The target is a secretion system C-terminal sorting domain-containing protein from the Bacteroidota/Chlorobiota group.

Target sequence: MLTYFFAATSSVRESDGALPKEFRLEQNYPNPFNPTTTIAYTLPKRSKVSLKVFDVLGREVATLVNQVQEVGAYRAYFSAHGLTSGMYFYQLRADEFSQTRKMTLLK

Starting antibody Fv, numbered sequentially along its heavy (H:) and light (L:) chains: VH: QVQLQQSGPELVKPGASVKISCKASGYVFILFYMSWVKQRPGEGPEWIGRIIPLYGETSSTGKFKDKATLTADKSSNTAYIHLSSLTSEDSAVYFCARGGEENALAYWGQGTTLTVSS VL: DIQMTQSPASLSASVGEAVTITCRLSENVGYNLAWYQQKQGKSPQLLVYRVSNLAEGVPSRFSGSGSGTQFSLKINSLQPEDFGTYYCQHNYGYGSTFGGGTKLEIK

Predicted complex (target, then binder):
Amino acid sequence: MLTYFFAATSSVRESDGALPKEFRLEQNYPNPFNPTTTIAYTLPKRSKVSLKVFDVLGREVATLVNQVQEVGAYRAYFSAHGLTSGMYFYQLRADEFSQTRKMTLLK
Amino acid sequence: QVQLQQSGPELVKPGASVKISCKASGYVFILFYMSWVKQRPGEGPEWIGRIIPLYGETSSTGKFKDKATLTADKSSNTAYIHLSSLTSEDSAVYFCARGGEENALAYWGQGTTLTVSS
Amino acid sequence: DIQMTQSPASLSASVGEAVTITCRLSENVGYNLAWYQQKQGKSPQLLVYRVSNLAEGVPSRFSGSGSGTQFSLKINSLQPEDFGTYYCQHNYGYGSTFGGGTKLEIK
């Protein structure tokens, strides 16, 4: 069973002068979180981006980003309304780049 | 703990095909990509490609695009590499290795020796 | 394609000595550089990721450094278990390359 929770988020491009030279997915902060956390990532080039949250069974529970984004550093805000305390995973896909990290919801 | 268990050694004739398996345990298999690496005797490792098991999406180097096909079976937590039109140049040890969290390959299978002999 | 030149190709040293292995790349790869150790007949083992972070369980006598196109692995106070072959690797989005290796032997 797939359950979706939508945070009131959009990823926000940071306006610093340095452009990233690599794809990177950061550890969320705060972690553990309740119920909000920030997920930062970078794109070294214009990319088709997907940022999704999964539970321990690999079921998708949220989509935070699903769009084309320009080169830059980004932050996505996640709010875990309706989710139970436990371990979750977030996965960035940007063109062929993929990276998955874990985060802990502690209500 | 993460474990990657590969299938046993293969001895095959030129022109044949072979399928090598990598059974994963100790983590959520479908969420982390699996890479494959070739190493011929006396040589360094050579990255073949990777698969994202959740989607079946692959990326591989141009050298291997027509040689190697990467697949995954989500129900058995097993990744596969299928090697076709084998020649003596394909004789090597083949490794699976898990990436995805730090992009570095922290967990490796024990390797599968492929010998292509005429 | 990114060319990687690892040097030296082989190196002899005594227990207790310090050694440095160098990896040069034709392009700037950001922080996407890792180091591996391989014993004969065994799988490679991750030592360092993202230039300078030690993998779990790796002794502090190992250190990685560098930026841009030139990177180094230093081993202080060599131990008998440190002899083997060392490889650098870049992971560049949907592609990756290993260096040619450095064989470290007992003098």
């Amino acid at each position: 069973m797939l359950t979706y929770f939508f945070a009131a988020t959009s990823s926000v491009r940071e306006s610093d002068g340095a452009l990233p030279k690599e794809f990177r997915l950061e550890q969320n902060y705060p972690n553990p979180f309740n119920p909000t956390t920030t997920i930062a990532y970078t794109l070294p080039k214009r990319s088709k981006v997907s940022l999704k949250v999964f539970d321990v069974l690999g079921r998708e529970v949220a989509t935070l980003v699903n769009q084309v984004q320009e080169v830059g550093a980004y932050r996505a805000y996640f709010s875990a309304h309706g989710l139970t305390s436990g371990m979750y995973f977030y996965q960035l896909r940007a063109d062929e780049f993929s990276q998955t990290r874990k985060m802990t919801l502690l209500k | 703990q993460v474990q990657l268990q590969q299938s046993g050694p293969e001895l095959v004739k030129p022109g044949a095909s072979v399928k090598i398996s990598c059974k994963a345990s100790g983590y959520v298999f479908i969420l982390f990509y699996m890479s494959w690496v070739k190493q011929r005797p006396g040589e360094g490792p050579e990255w073949i490609g990777r698969i994202i098991p959740l989607y079946g999406e692959t990326s591989s180097t141009g050298k291997f695009k027509d040689k190697a096909t990467l697949t995954a079976d989500k129900s058995s937590n097993t990744a596969y590499i299928h090697l076709s039109s084998l020649t003596s140049e394909d004789s090597a040890v083949y490794f699976c290795a898990r990436g995805g969290e730090e992009n570095a390959l922290a967990y490796w299978g024990q390797g599968t020796t492929l010998t292509v002999s005429s | 394609d990114i060319q990687m030149t690892q040097s030296p190709a082989s190196l002899s040293a005594s227990v207790g000595e310090a050694v440095t292995i160098t990896c040069r790349l034709s392009e700037n790869v950001g922080y996407n550089l890792a180091w591996y150790q391989q014993k004969q007949g065994k799988s490679p083992q991750l030592l360092v990721y993202r230039v300078s972070n030690l993998a779990e369980g790796v002794p502090s006598r190992f250190s990685g450094s560098g930026s841009g196109t030139q990177f180094s692995l230093k081993i202080n106070s060599l131990q008998p278990e440190d002899f083997g072959t060392y490889y650098c690797q870049h992971n560049y989005g949907y592609g990756s390359t290993f260096g040619g290796g450095t064989k470290l032997e007992i003098k």

All structures and outcomes here are model predictions, untested by experiment.

## H:E101D

In the starting design, our first baseline, H:Glu101 in CDR-H3 makes backbone hydrogen bonds with target Gln99 and Arg101. Is H:E101D likely to make the binder stickier? No, likely less sticky, so the baseline stays. Aspartate keeps only the Gln99 bond, while H:Tyr55 gains a bond to target Gln91 and H:Ser59 loses one to target Glu96. The shorter side chain may seat the loop less well.

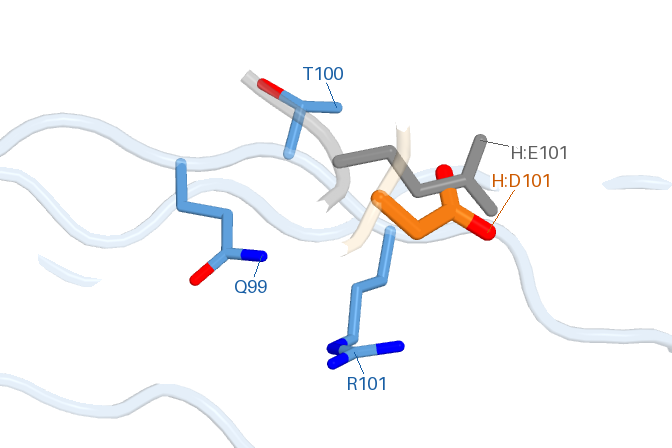
H:E101D beside target Gln99, Thr100 and Arg101, with the old side chain gray, the new one orange and target residues blue. These views use one predicted model apiece and draw its polar contacts as dashes; the text goes by what most predictions agree on, which may be fewer bonds.

## H:Y33R

H:Tyr33 in CDR-H1 only grazes target Ser98. Keep or toss H:Y33R? Toss; predicted binding worsens. Arginine is just as distant from Ser98, and the light chain's contacts shift, with L:Tyr31 losing its bond to target Glu22. Positive charge may be unwelcome on the side facing target Arg93 and Arg101.

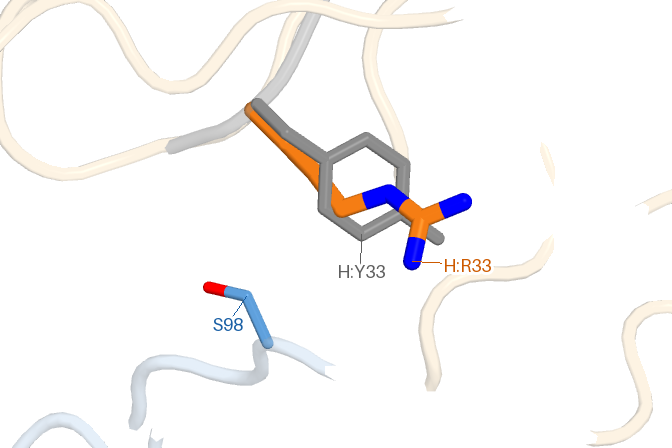
H:Y33R beside target Ser98.

## L:Y31K

L:Tyr31 in CDR-L1 has a backbone hydrogen bond with target Glu22. Is the L:Y31K mutant expected to bind worse than the baseline? No, they're comparable, and tyrosine stays. Lysine retains the bond, which suggests the side chain matters little.

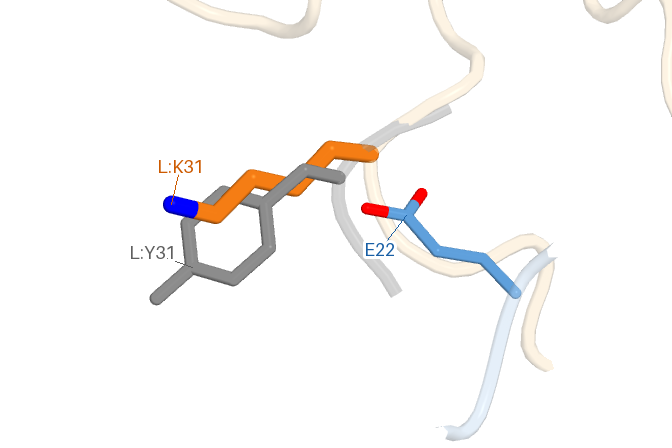
L:Y31K beside target Glu22.

## H:G100R

H:Gly100 in CDR-H3 hydrogen-bonds with target Thr100, backbone to backbone. What does H:G100R do to complex formation? It is predicted to be strongly disfavoured, and glycine stays. The mutant cannot be placed reliably on the target. Such close backbone pairing probably leaves no room for arginine.

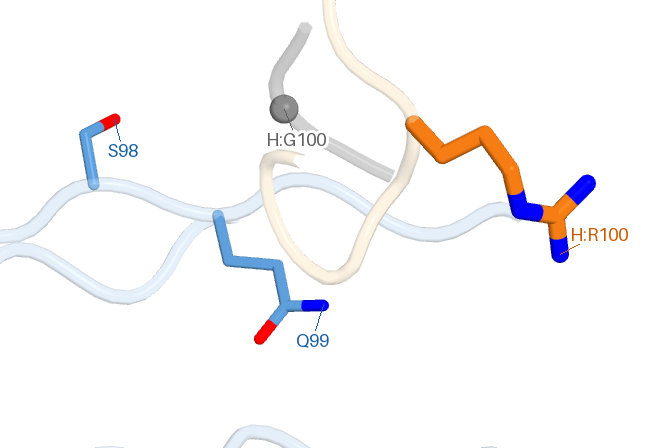
H:G100R laid onto the earlier design's pose, beside target Ser98 and Gln99.

## H:Y33E

H:Y33E also replaces the tyrosine that skims target Ser98. Will the target be bound less tightly? No, more tightly by prediction, and this mutant becomes the baseline. Glutamate hardly meets Ser98 either, but H:Glu101 gains a salt bridge to target Arg101, while H:Ile30 leaves target Gly58. Given the opposite result with arginine, negative charge probably suits this spot, perhaps acting at a distance.

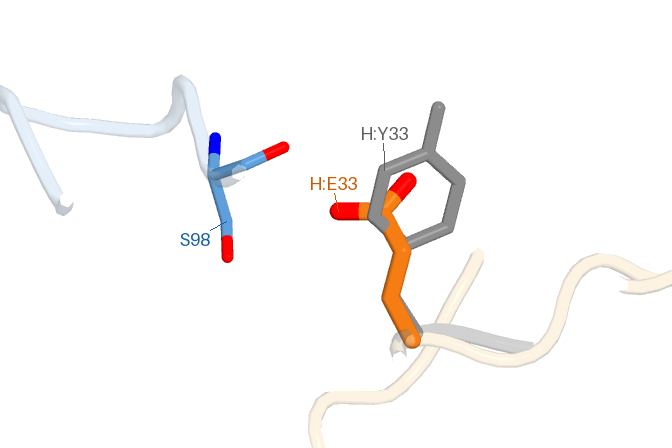
H:Y33E beside target Ser98.

## H:I52N

H:Ile52 in CDR-H2 rests against target Ser98. Is H:I52N beneficial, detrimental or neutral? Detrimental to predicted binding, so it is dropped. Asparagine merely brushes target Gln91, Arg93 and Ser98, and L:Tyr94 loses contact with target Phe23. The polar amide apparently cannot replace isoleucine's snug fit.

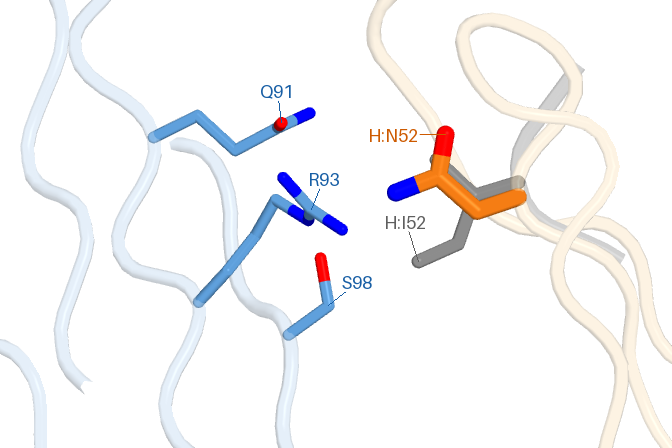
H:I52N beside target Gln91, Arg93 and Ser98.

## L:G30L

L:Gly30 in CDR-L1 has no lasting contact with the target. Is L:G30L likely to make the binder stickier? No, likely less sticky, so glycine remains. Leucine finds no partner either, and salt bridges disappear between H:Glu101 and target Arg101 and between H:Glu102 and target Arg24. Any effect seems indirect, as nothing local explains it.

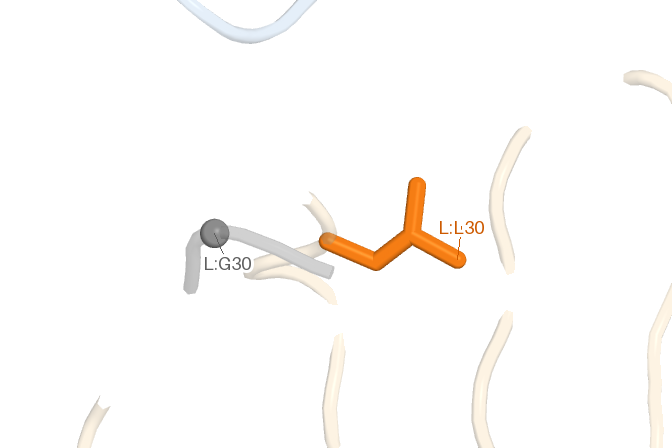
L:G30L with the old binder laid onto the new pose and no target residue near enough to draw.

## H:F32W

H:Phe32 in CDR-H1 lies against Phe89 and Thr100 on the target's strands. Keep or toss H:F32W? Keep; predicted binding improves, and the baseline now carries H:F32W/Y33E. Tryptophan holds the same partners, H:Ile30 returns to target Gly58, and H:Glu101 bonds to the backbone of target Lys102, though L:Tyr94 leaves target Phe23. The larger ring probably covers this patch more fully.

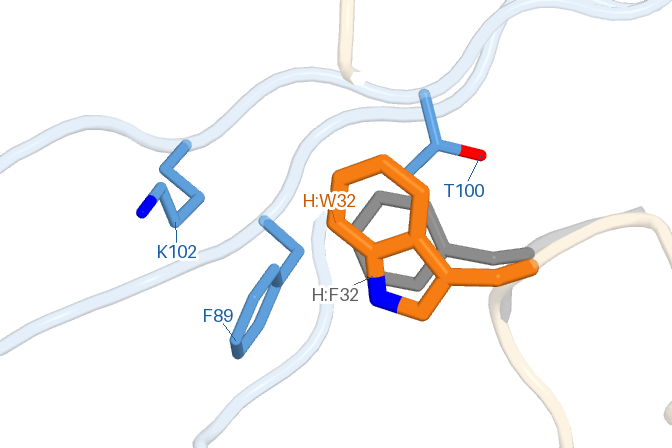
H:F32W beside target Phe89, Thr100 and Lys102.

## L:Y94F

L:Tyr94 in CDR-L3 now makes only glancing contact with target Glu96. Is the L:Y94F mutant expected to bind worse? No, about equally, and the baseline is unchanged. Phenylalanine settles against Glu96 to no clear advantage, so the hydroxyl seems dispensable.

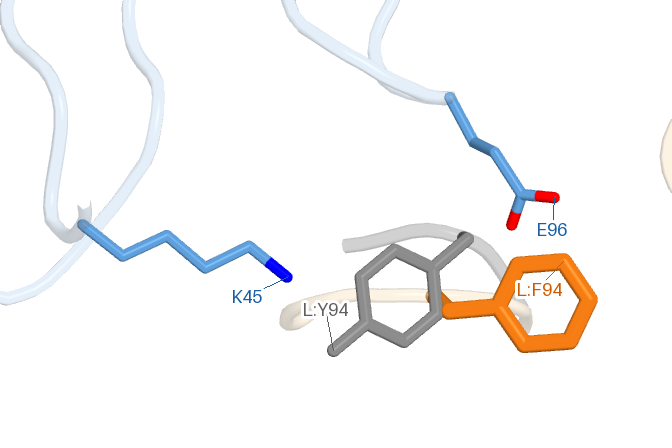
L:Y94F beside target Lys45 and Glu96.

## H:L54P

H:Leu54 in CDR-H2 presses against target Phe54. How does H:L54P affect complex formation? It is predicted to be heavily disfavoured, so leucine stays. Proline has no stable target contact, H:Leu31 leaves target Gly58, and H:Ile52 shifts from target Ser98 to Arg93. Besides removing a hydrophobic contact, the rigid ring may distort the loop.

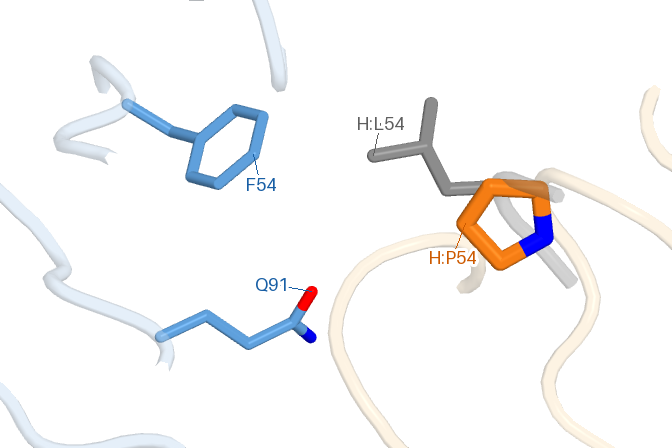
H:L54P beside target Phe54 and Gln91.

## H:E57I

H:Glu57 in CDR-H2 forms a salt bridge with target Arg93. Will the target be bound less tightly after H:E57I? No, about as tightly in the model, and glutamate is retained. Isoleucine lies against target Arg93 and Glu96. L:Tyr94 and H:Glu33 gain contacts, while H:Ile30 and H:Leu31 lose target Gly58. The new contacts plausibly offset the losses.

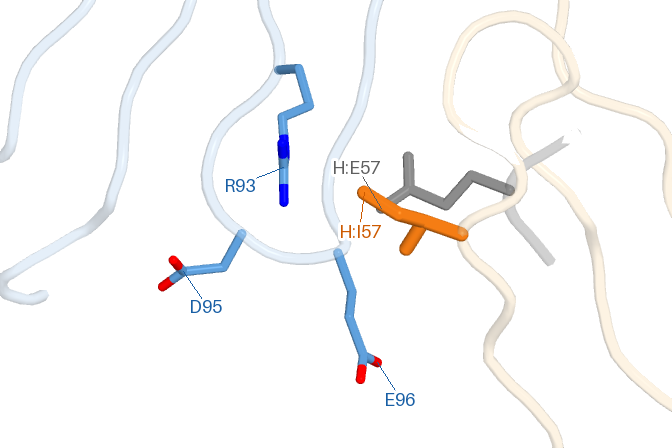
H:E57I beside target Arg93, Asp95 and Glu96.

## L:G30L with H:Trp32 present

In the current baseline, L:Gly30 just reaches target Glu22. Is L:G30L beneficial, detrimental or neutral here? Neutral for predicted binding, and it is not adopted. Leucine now nestles against target Lys21 and Glu22, and the earlier loss of salt bridges does not recur. A mutation's effect can apparently depend on the rest of the binder.

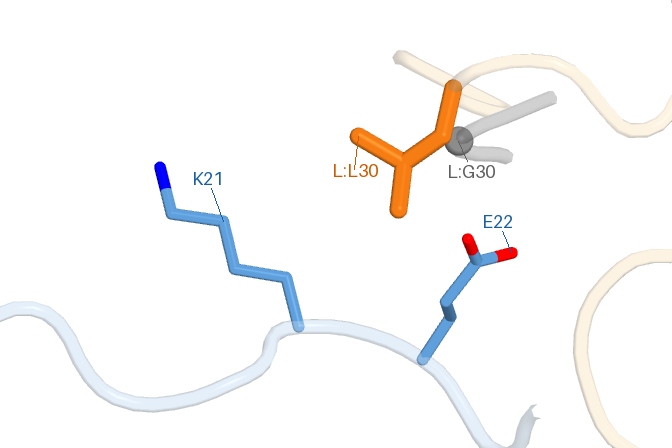
L:G30L beside target Lys21 and Glu22.

## L:R50D

L:Arg50 in CDR-L2 forms a salt bridge with target Glu22 and leans on target Arg24 despite their like charges. Is L:R50D likely to make the binder stickier? No, likely less sticky, so arginine stays. Aspartate pairs with Arg24 but gives up Glu22. Despite new heavy-chain contacts with target Lys102, H:Glu102 loses its bridges to target Arg24 and Arg101. The new acid may compete with the existing one.

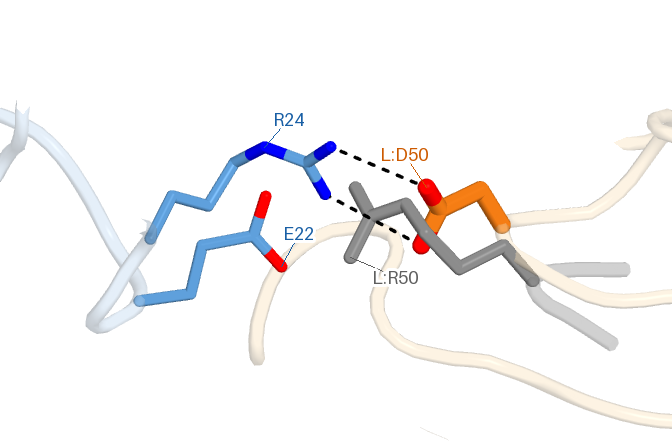
L:R50D beside target Glu22 and Arg24.

## H:N103D

H:Asn103 in CDR-H3 hydrogen-bonds to the backbone of target Ser98 and sits against target Gln99. Keep or toss H:N103D? Toss; modelled binding worsens. Aspartate bonds to Gln99 but loses Ser98, probably because its side chain cannot donate a hydrogen bond as asparagine's can.

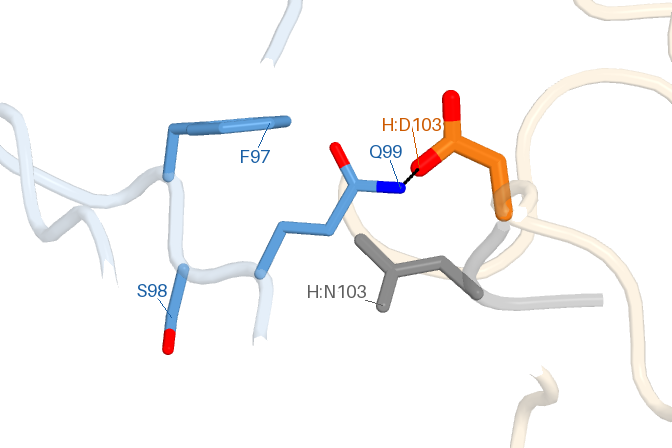
H:N103D beside target Phe97, Ser98 and Gln99.

## H:I52D

H:I52D puts an acid where isoleucine meets target Ser98. Is this mutant expected to bind worse than the baseline? Yes, worse, so isoleucine stays. Aspartate forms a salt bridge with target Arg93 but gives up Ser98, while H:Leu31 loses target Gly58 and H:Ser59 loses target Glu96. Together with the asparagine result, this suggests that nonpolar packing matters more here than polar partners.

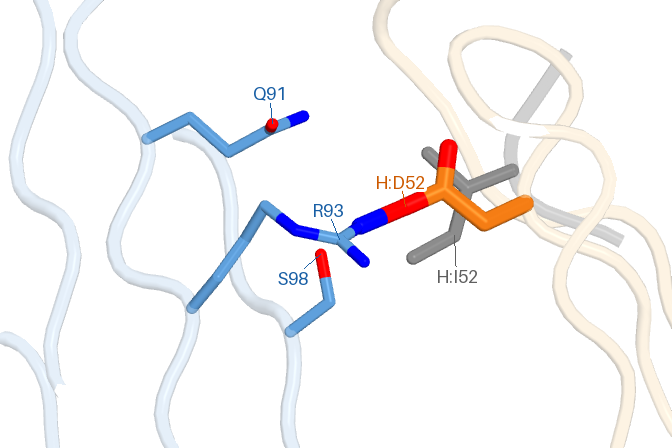
H:I52D beside target Gln91, Arg93 and Ser98.

## L:R50E

L:R50E swaps the arginine lying against target Glu22 and Arg24 for an acid longer than aspartate. What happens to complex formation? It is predicted to be disfavoured, and the baseline holds. Glutamate bridges to target Arg101 instead, and L:Tyr31 picks up Arg24. H:Glu102 again loses its bridges to both arginines, supporting the idea of competing acids.

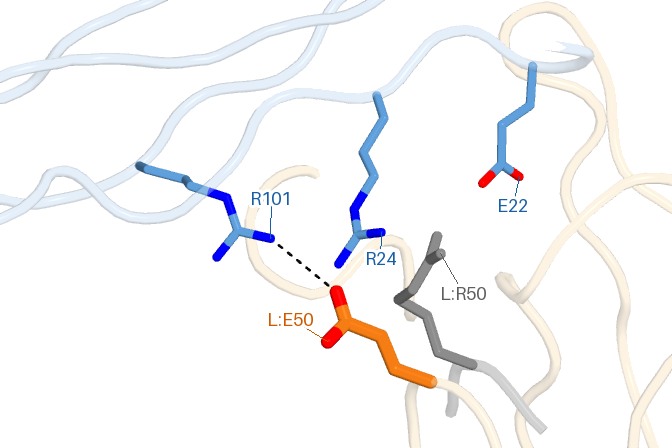
L:R50E beside target Glu22, Arg24 and Arg101.

## L:R50Y

L:R50Y offers target Glu22 and Arg24 an uncharged ring in place of arginine. Will the target be bound less tightly? No, predicted binding is about equal, and arginine is retained. Tyrosine touches and hydrogen-bonds to both residues, and H:Glu102 keeps its bridges, though H:Glu101 loses some contact with target Gln99 and Arg101. Positive charge seems optional provided Glu22 and Arg24 stay engaged.

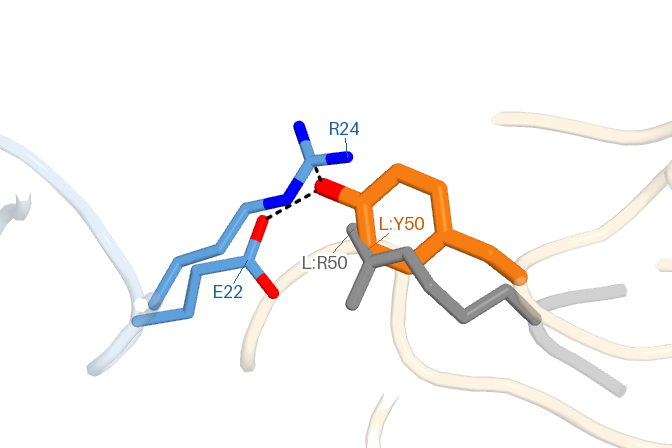
L:R50Y beside target Glu22 and Arg24.

## What the target wants

The best design carries H:F32W/Y33E and is predicted to bind far better than the start, with a confidently modelled interface.

Final sequence: VH: QVQLQQSGPELVKPGASVKISCKASGYVFILWEMSWVKQRPGEGPEWIGRIIPLYGETSSTGKFKDKATLTADKSSNTAYIHLSSLTSEDSAVYFCARGGEENALAYWGQGTTLTVSS VL: DIQMTQSPASLSASVGEAVTITCRLSENVGYNLAWYQQKQGKSPQLLVYRVSNLAEGVPSRFSGSGSGTQFSLKINSLQPEDFGTYYCQHNYGYGSTFGGGTKLEIK

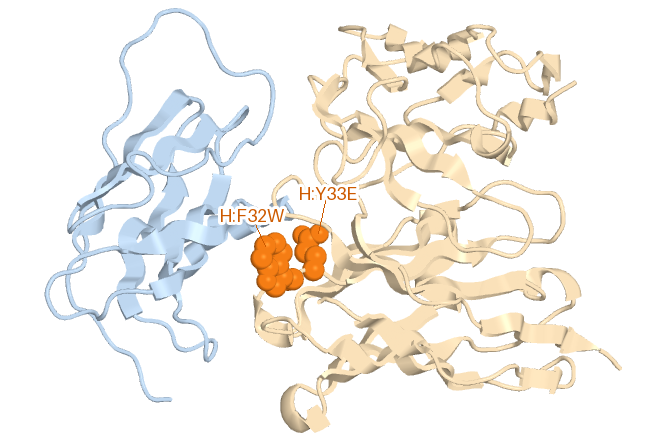
The final complex, with the target pale blue, the binder pale orange and the side chains that differ from the start as orange spheres.

The predictions favor hydrophobic cover for target Phe54, Gly58 and Phe89, supplied by H:Val28, H:Ile30, H:Leu31, H:Leu54 and a large aromatic at H:32, where tryptophan beats phenylalanine. Along the target strand from Ser98 to Lys102, they favor nonpolar isoleucine at H:52, glycine at H:100 and a hydrogen-bond donor at H:103.

Negative charge helps only in the places that suit it. Glutamate is favored at H:33 and H:101, and H:Glu102 bridges target Arg24 and Arg101. L:50 suits arginine or tyrosine, either of which engages target Glu22 and Arg24. H:57, L:31 and L:94 tolerate the replacements tried, and leucine at L:30 is neutral at best.

The predictions argue most strongly against arginine at H:100 and proline at H:54. They also discourage arginine at H:33, small polar residues at H:52, aspartate at H:101 or H:103, and acids at L:50, where a new salt bridge comes at the expense of existing ones.